A binder for this site has to satisfy two kinds of chemistry at once. The target, an ATP-binding cassette domain-containing protein from Enterobacteriaceae, presents β-strands whose backbones need hydrogen-bond partners, along with oily side chains bordered by charged loops. Any effect on binding described here, like every structure, is computed rather than measured.

The target sequence is: GELTIGDRAFARLSPALAHQLGIYLVPQEPMLFPNLSVRENILFRLPKGADTAARLQEKLQQLNCQINLDASASTLEVADQQMVEILRGLMREARILILDEPTASLTPGETERLFSQIRALQALDVGIVFISHKLPEIRQLASHISVMRDGAVVLSGETATYRDEQLISAMTP

The starting 65-residue minibinder is: SDRLVLIFPEEDPDGAAVFRFSDGDRAIVTFERDGNSLYIVFRFIDPDGNEEIAEVEIARFPARQ

Predicted starting complex, target first:
């Protein structure tokens, strides 16, 4: 039969609990409603307030984001789909964003724009967890690195204390 | 699998992965394996020392080979 997990384990793993603490996951493949507009995706089920539109415009400006809010989500390239997911979290007061392999399908130009946006998010007091297999991105972006191999953390600490050889060795089987 | 997890603390933590927020809250970041699942564990600590724990699954491994 199906594995049964105790009540405590499910409570600790609940997506609703993570959202209550301000933790949002941006998956490698964004999960937008394709028939809704960009604006509708960002604001879906967010209680409307008098300042909602102004808050959204402020976040767009802070991230230097030039997305067409009235466009259908089905027309967006992957980079913009990711930005919609990020904006959903920001409008909900995200404290930590987990970005799962966010550059896997991006051009070099889109990657540099994402890096600039990550720094803008940090300036907005948002913590960033960046999951990646690409060493140059790690060196450019991370002050702290944890390397996992076969489901176990094999290295963890300040990025600056490790040589490239150490990181490469930890990342290979 | 070959996943690499990177953490961008707001400040450079001395020996730990820590997010520090402008309101004085902290989030200490660790990783735990529980069976076939890997979790990022955030331990939030407010300025008064109260703690809350959140765990987010980031990987699931196949049952033992």

The binder's first strand, which includes residues 2 to 8, makes backbone hydrogen bonds to target strands on either side. Its other strands lay side chains across the neighboring surface. Each candidate applies several edits to the working design, the best so far, and is compared with it. Edited positions always belong to the binder.

The first candidate is S1D/R3E/E10R. Ser1 has no stable partner, Arg3 forms a salt bridge with the target's Asp100, and Glu10 lies near the like-charged target Asp125. It ranks about level with the starting design, which is kept. Asp1 and Glu3 rest against the target's Pro173 and Met171 respectively, while Arg10 only grazes the surface. Losing a salt bridge and relieving a repulsion may cancel, or neither may matter much.

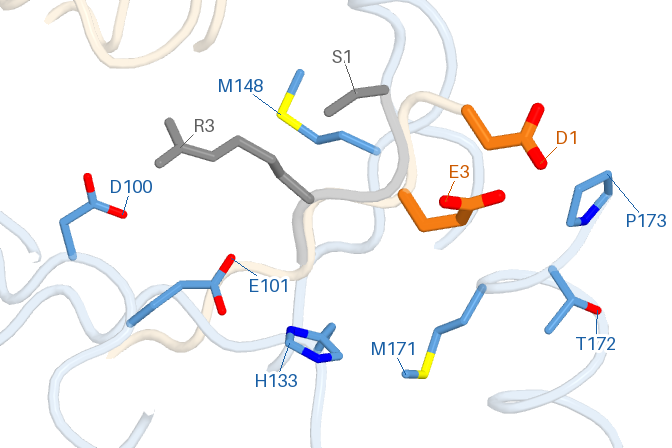
R3E and S1D near the target's Asp100, Met171 and Pro173, with old side chains gray, new ones orange and target residues blue. Throughout, dashed lines are the polar contacts of just the one model drawn; some don't hold up in repeat predictions, and the text doesn't count them.

S1D/S22K/D25E changes the unpartnered Ser1 along with Ser22, which hydrogen-bonds to the target's Asp125, and Asp25, which pairs with the target's Arg95. The calculation has no real preference, and the edits are dropped. Lys22 adds a hydrogen bond to the backbone of target Ala123, and Glu25 keeps the salt bridge. Some packing disappears elsewhere, possibly offsetting any gain.

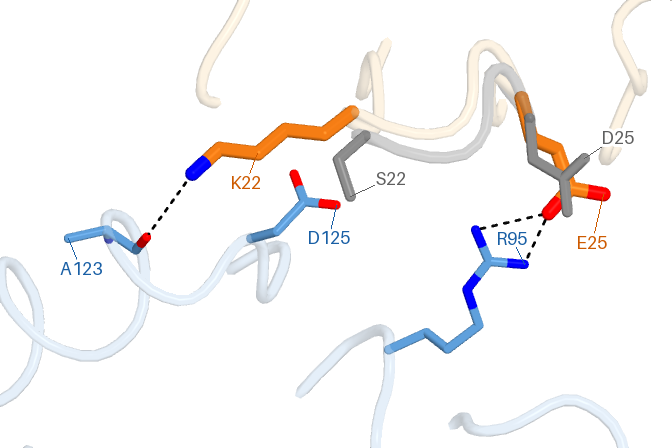
S22K and D25E with the target's Arg95, Ala123 and Asp125.

In L4M/S22R/E55D, Ser22 is edited again. Leu4 sits on the first strand against the target's Ile138, Ile145, Val147 and Met171, and Glu55 bridges to the target's Arg12. This candidate is more likely to bind, by the model, and becomes the working design. Arg22 lies along target Asp125 and reaches the Ala123 backbone, Asp55 keeps the bridge and gains target Leu3, and Met4 makes only light contact. Lysine made the same contacts as Arg22 without a gain, so those contacts alone do not explain the result.

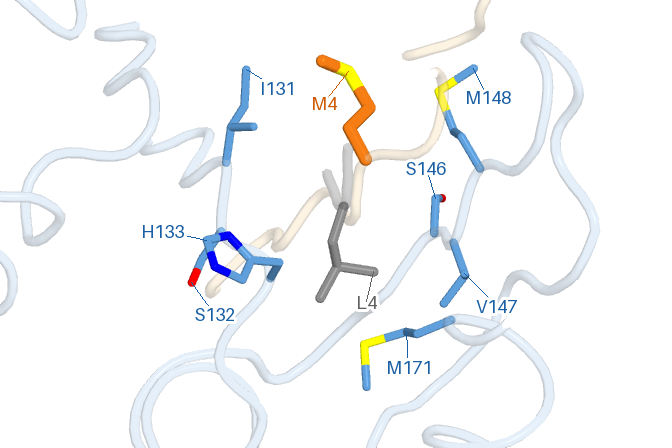
L4M with the target's Ile131, Val147, Met148 and Met171.

Next comes F8E/F44A/E57F/F61Q. Phe44 covers the target's Leu21, Ile23 and Ile96, and Phe61 rests on target Gly151. Phe8 now just brushes the target's Ile128, Ala142 and Ser143, as Glu57 does its Leu25. The calculation disfavors the set. Although Glu8 finds the target's Gln122 and Ser143, and Phe57 its Ile5, Ala44 hardly reaches the oily patch and Gln61 has no steady partner. Uncovering that patch is a plausible cost.

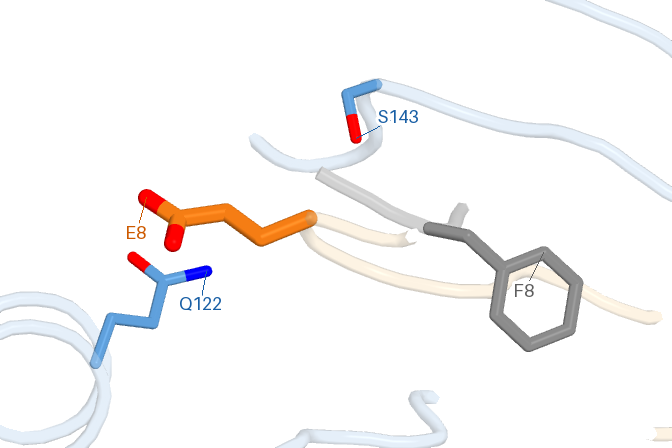
F8E with the target's Gln122 and Ser143, the old binder laid onto the new pose.

D2S/F8L/Y39F replaces Asp2, close to the like-charged target Asp150, the lightly engaged Phe8, and Tyr39, which leans on target Arg12. Predicted affinity is essentially unchanged, so the working design stays. Ser2 hydrogen-bonds to the backbone of target Met171, Leu8 settles among the target's Gln122, Ile128, Leu141 and Ala142, and Phe39 keeps the old contact. The interface looks tidier, yet that brings no clear benefit.

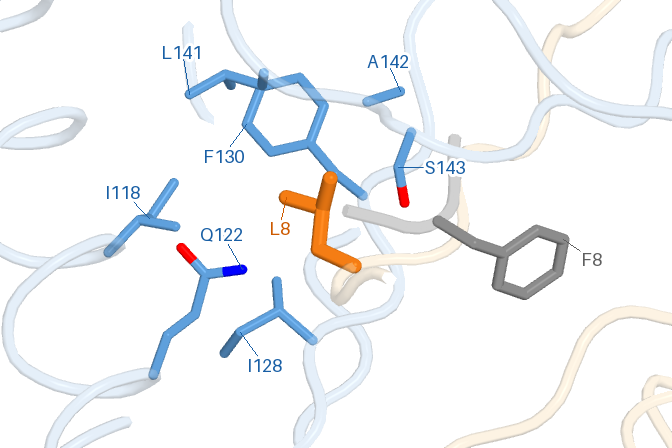
F8L among the target's Gln122, Ile128, Leu141 and Ala142.

E10D/E11Y/A17G concerns loop residues. Glu10 has no consistent contact, Glu11 skims the target's Ser143, and Ala17 sits against its His144. The ranking hardly moves, and nothing is carried forward. Asp10 and Tyr11 find no partners, while Gly17 retains a faint touch on the histidine. These side chains probably contribute little as they stand.

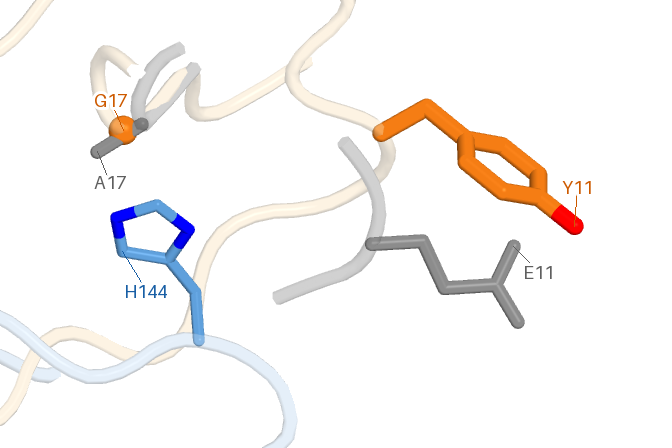
E11Y and A17G near the target's His144, the old binder laid onto the new pose.

In V5P/P9D/D12E/F19M, Val5 lies loosely between target strands, and Pro9 is just within reach of target Ser143. Asp12 hydrogen-bonds to the target's His144, and Phe19 spans its Ile96, Gly127, Ile128 and Val129. These edits are expected to reduce affinity. Pro5 and Asp9 have no lasting contacts, Glu12 loses the hydrogen bond, and Met19 covers less surface. Proline also lacks a backbone NH, which may disturb strand pairing, so several causes are possible.

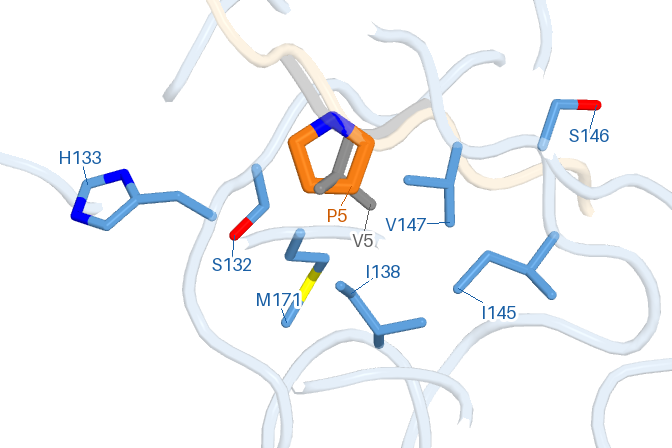
V5P near the target's Ser132, Ile145, Ser146 and Val147.

E32K/Y39W/F42L alters Glu32, which touches the target's Leu3, Tyr39, beside its Arg12, and Phe42, which sits on its Ile23, Ile96, Ile98 and Val129. The candidate ranks lower. Lys32 and Trp39 lose their partners, and Leu42 reaches only the target's Ile23 and Ile96. Leucine is suitably oily but may be too small to cover this patch.

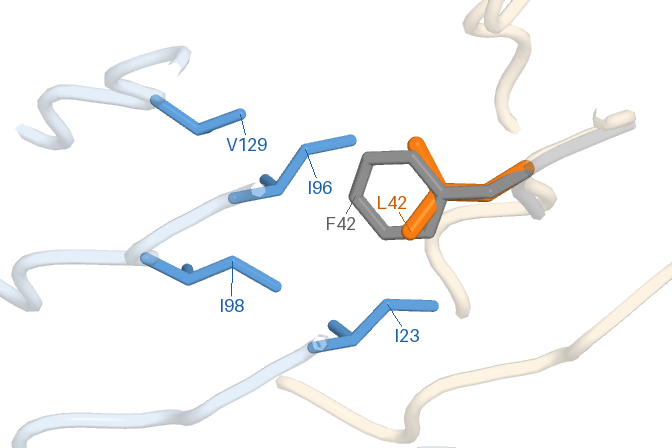
F42L with the target's Ile23, Ile96, Ile98 and Val129.

R3F/P9L/F44E takes Arg3, now only glancing off target Met148, Pro9 near target Ser143, and Phe44 on its hydrophobic patch. By the model, binding becomes less likely. Phe3 makes slight contacts, and Leu9 gains the target's Ser143 and His144, but Glu44 scarcely meets its Leu21 and Ile23. A carboxylate is costly to strip of water and has no charge to pair with among those residues, making it a likely liability.

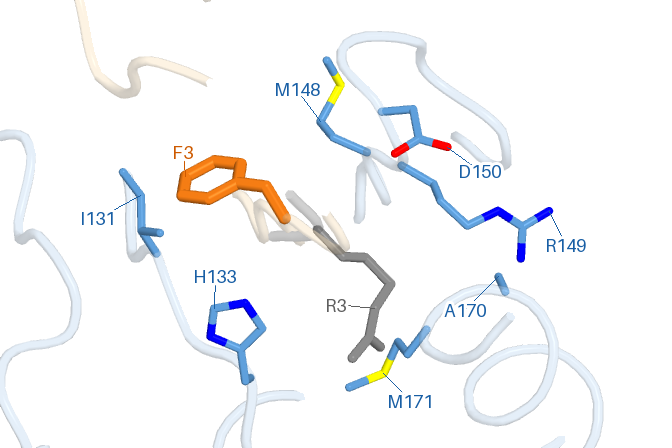
R3F near the target's Ile131, His133, Met148 and Arg149.

R3Y/F8L/A17P revisits the weakly engaged Arg3 and Phe8, together with Ala17 against target His144. It is neither favored nor disfavored by the calculation and is set aside. Tyr3 meets the target's His133, Arg149 and Met171, Leu8 meets its Val129 and His144, and Pro17 keeps the alanine's contact. The substitutions seem tolerated, but the added packing does not translate into a gain.

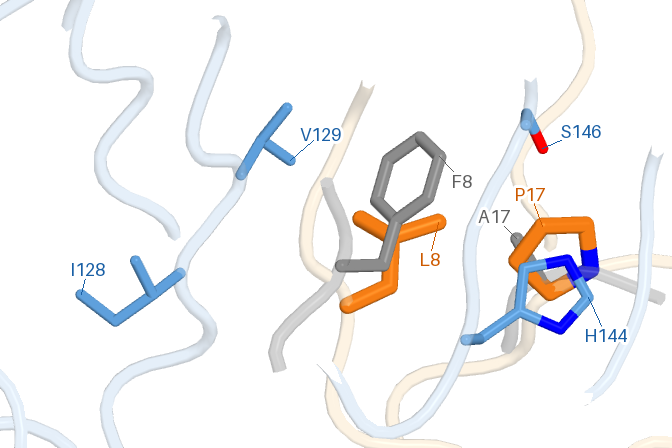
F8L and A17P with the target's Val129 and His144.

In I7Y/F8I/F44N/E57N, Ile7 and Phe8 lightly touch the target around Ile128 and Ala142, Glu57 grazes target Leu25, and Phe44 is firmly seated. The result ranks below the working design. Tyr7, Ile8 and Asn57 make only marginal contacts, and Asn44 largely leaves the patch. Small, charged and neutral polar replacements for Phe44 have now all accompanied a drop, which suggests that its broad nonpolar face matters, though it is never edited alone.

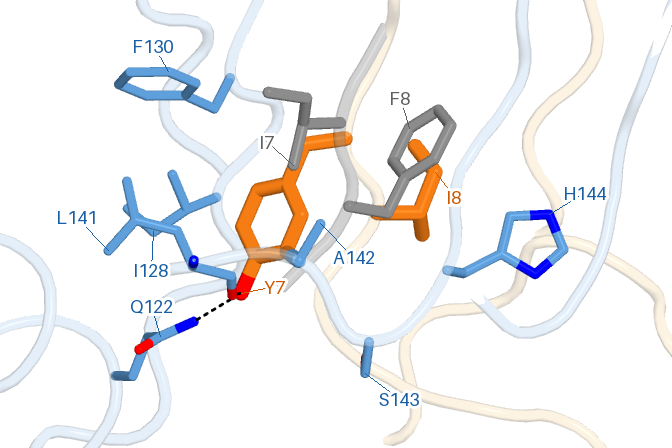
I7Y and F8I near the target's Ile128, Ala142, Ser143 and His144.

F8E/F31M/D55W/I58A combines Phe8 with better-engaged residues. Phe31 lies on the target's Ser146, Met148 and Val153, Asp55 bridges to its Arg12, and Ile58 contacts its Ile131. Affinity is expected to fall. Glu8 pairs its backbone with target Ile128, Met31 loses target Met148, and Ala58 has little reach. Trp55 spreads over the target's Leu3, Ile5, Arg12 and Leu13 but gives up the salt bridge. That new surface apparently cannot repay the combined losses.

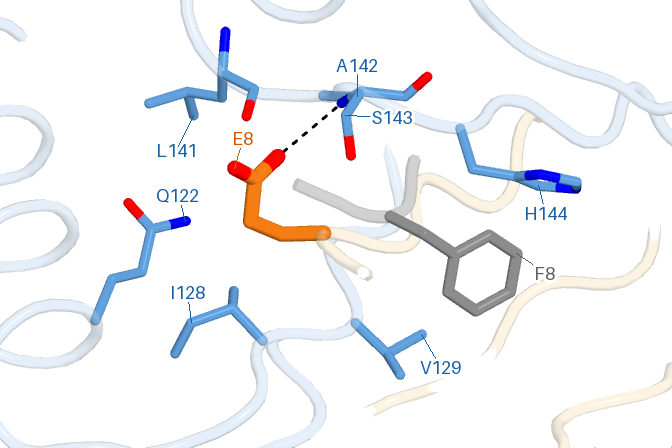
F8E with the target's Gln122, Ile128 and Leu141.

M4R/F19N/I58S involves Met4, in light contact with the target's Ile131, Val147 and Met148, Phe19 on the strand carrying target Val129, and Ile58 against target Ile131. The calculation strongly disfavors it. Arg4 gains salt bridges to the target's Asp100 and Glu101, but Asn19 and Ser58 almost lose contact. With nonpolar cover removed in separate places, the new ion pairs are probably poor compensation.

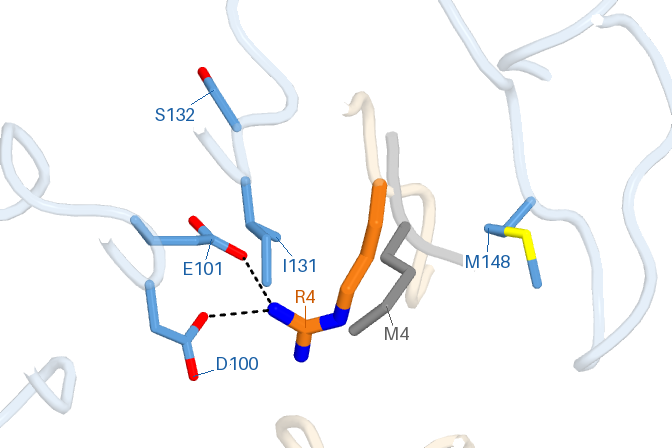
M4R with the target's Asp100, Glu101, Ile131 and Met148.

D12N/R20S/E51P edits Asp12, hydrogen-bonded to target His144, Arg20, at the fringe of target Asp125, and Glu51, paired with target Arg8. The model finds this candidate less likely to bind. Asn12 leaves the histidine, Ser20 stays peripheral, and Pro51 forfeits the salt bridge. Either lost polar contact could be responsible, as could a proline within a strand.

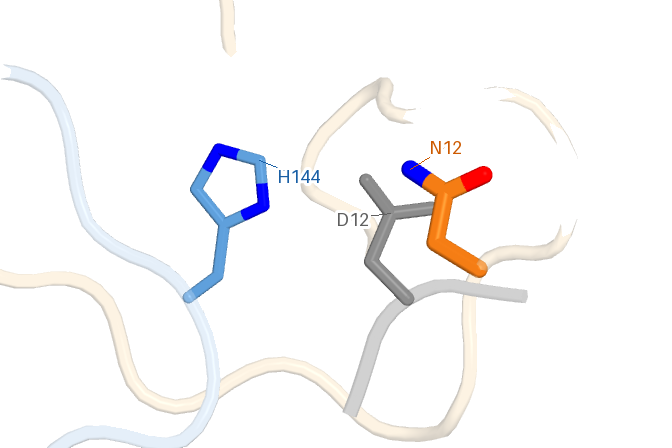
D12N near the target's His144.

D2S/F8L/A17P/E32R changes Asp2 near target Asp150, Phe8 near target Ile128, Ala17 on target His144 and Glu32 on target Leu3. It ranks higher and takes over as the working design. Ser2 removes a like-charge pairing, Leu8 touches lightly, and Pro17 and Arg32 keep the old contacts, though Arg32 approaches the positive target Arg12. Elsewhere, the binder's Ile40 and Ile53 gain the target's Val129 and Leu13 respectively. All but E32R appeared in earlier level candidates, so the benefit may come from that edit or from the combination.

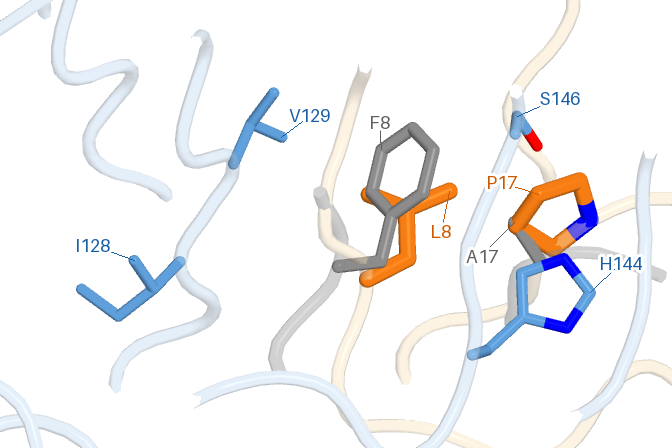
F8L and A17P with the target's Ile128, Val129 and His144.

In L8V/F42N/E57R, Leu8 and Glu57 have only slight contacts, with the target's Ile128 and Ser143 and with its Leu25 respectively, while Phe42 occupies the isoleucine-rich patch. A large loss of affinity is predicted. Val8 engages the target's Ser143 and His144, and Arg57 remains marginal. Asn42 keeps only target Ile23, and the binder's Phe21 loses target Ile96. A small polar amide probably leaves this greasy surface poorly covered.

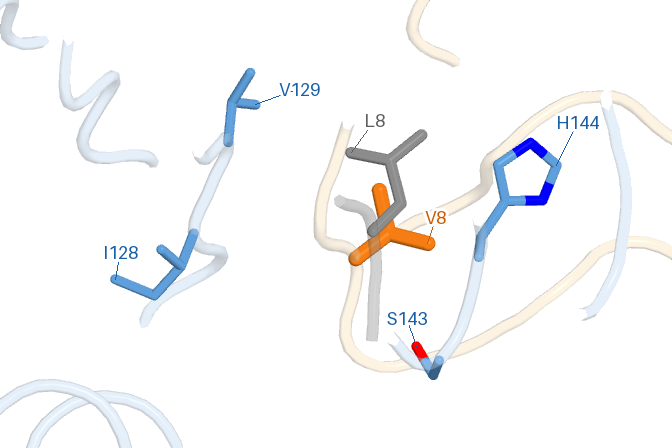
L8V with the target's Ile128, Ser143 and His144.

R3F/L6G/E10P replaces residues that all touch the target faintly: Arg3 at its Met148, Leu6 around its Phe130 and Ile145, and Glu10 at its Ser143. The calculation favors this candidate, and it becomes the working design. Phe3 packs against the target's Ile131 and Met148, pairing backbones with the latter, and Pro10 rests on its Asp125 and Val126. The backbones of Gly6 and binder Ile7 bond to the target's Phe130 and Ser143 respectively. The first strand seems better seated, although the credit cannot be divided, and R3F earlier belonged to a set that ranked lower.

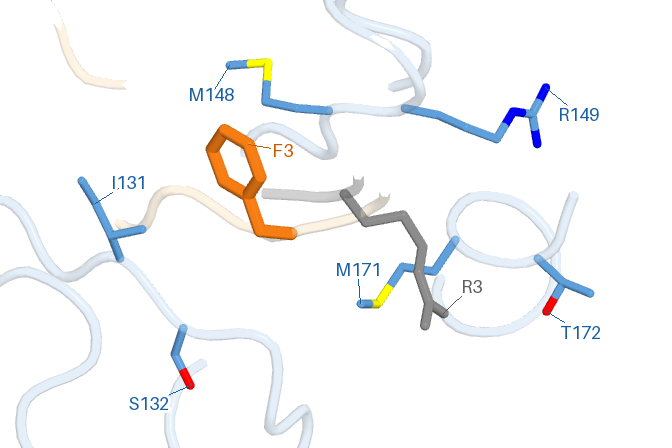
R3F with the target's Ile131 and Met148.

G6A/S37A/F42W acts on Gly6, backbone-bonded to target Phe130, the unpartnered Ser37, and Phe42 on its usual patch. This candidate is much less likely to bind, by the model. Ala6 keeps the bond and adds packing, Ala37 stays free, and Trp42 touches the same residues as before. However, the binder's Ile7 loses its bonds to target Ser143, and Phe19 loses target Ile128. Added bulk may shift the fit. Since position 6 once held leucine, the tryptophan is a reasonable suspect, though the edits are not separated.

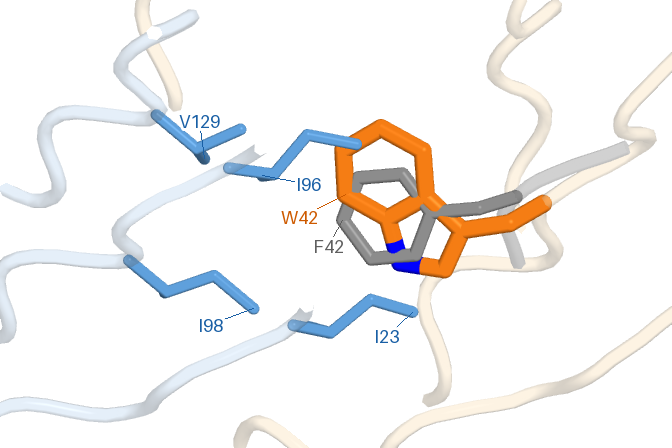
F42W with the target's Ile23, Ile96, Ile98 and Val129.

The best design overall carries D2S/R3F/L4M/L6G/F8L/E10P/A17P/S22R/E32R/E55D. It ranks far higher than the start, and its predicted interface is confident.

Its sequence is: SSFMVGILPPEDPDGAPVFRFRDGDRAIVTFRRDGNSLYIVFRFIDPDGNEEIADVEIARFPARQ

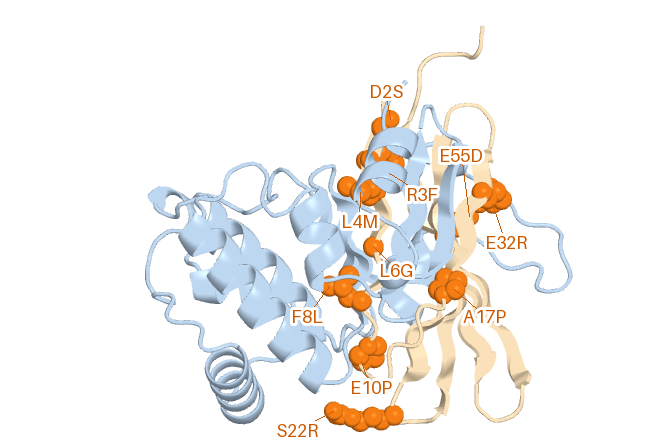
The whole final complex, with the target pale blue, the binder pale orange and side chains that differ from the start as orange spheres.

The predictions favor a binder whose first strand pairs on both sides, with the target's Ile128, Phe130 and Ser132 and with its Ser143, His144, Ser146 and Met148. Along that strand, the preferred combination has an aromatic ring at position 3, methionine at 4, glycine at 6 and leucine at 8. They also favor phenylalanines at binder positions 19, 42 and 44, covering the target's Leu21, Ile23, Ile96, Ile98 and Val129, with Phe31 and Ile58 extending the nonpolar cover to the target's Met148 and Ile131. At the rim, the best design keeps the acidic Asp23 and Asp25 beside target Arg95 and places Arg22 along target Asp125.

Because edits always come in groups, these preferences are inferences. The calculations argue against shrinking the central phenylalanines or making them polar, enlarging position 42, putting proline inside a strand, and trading hydrophobic cover for new salt bridges.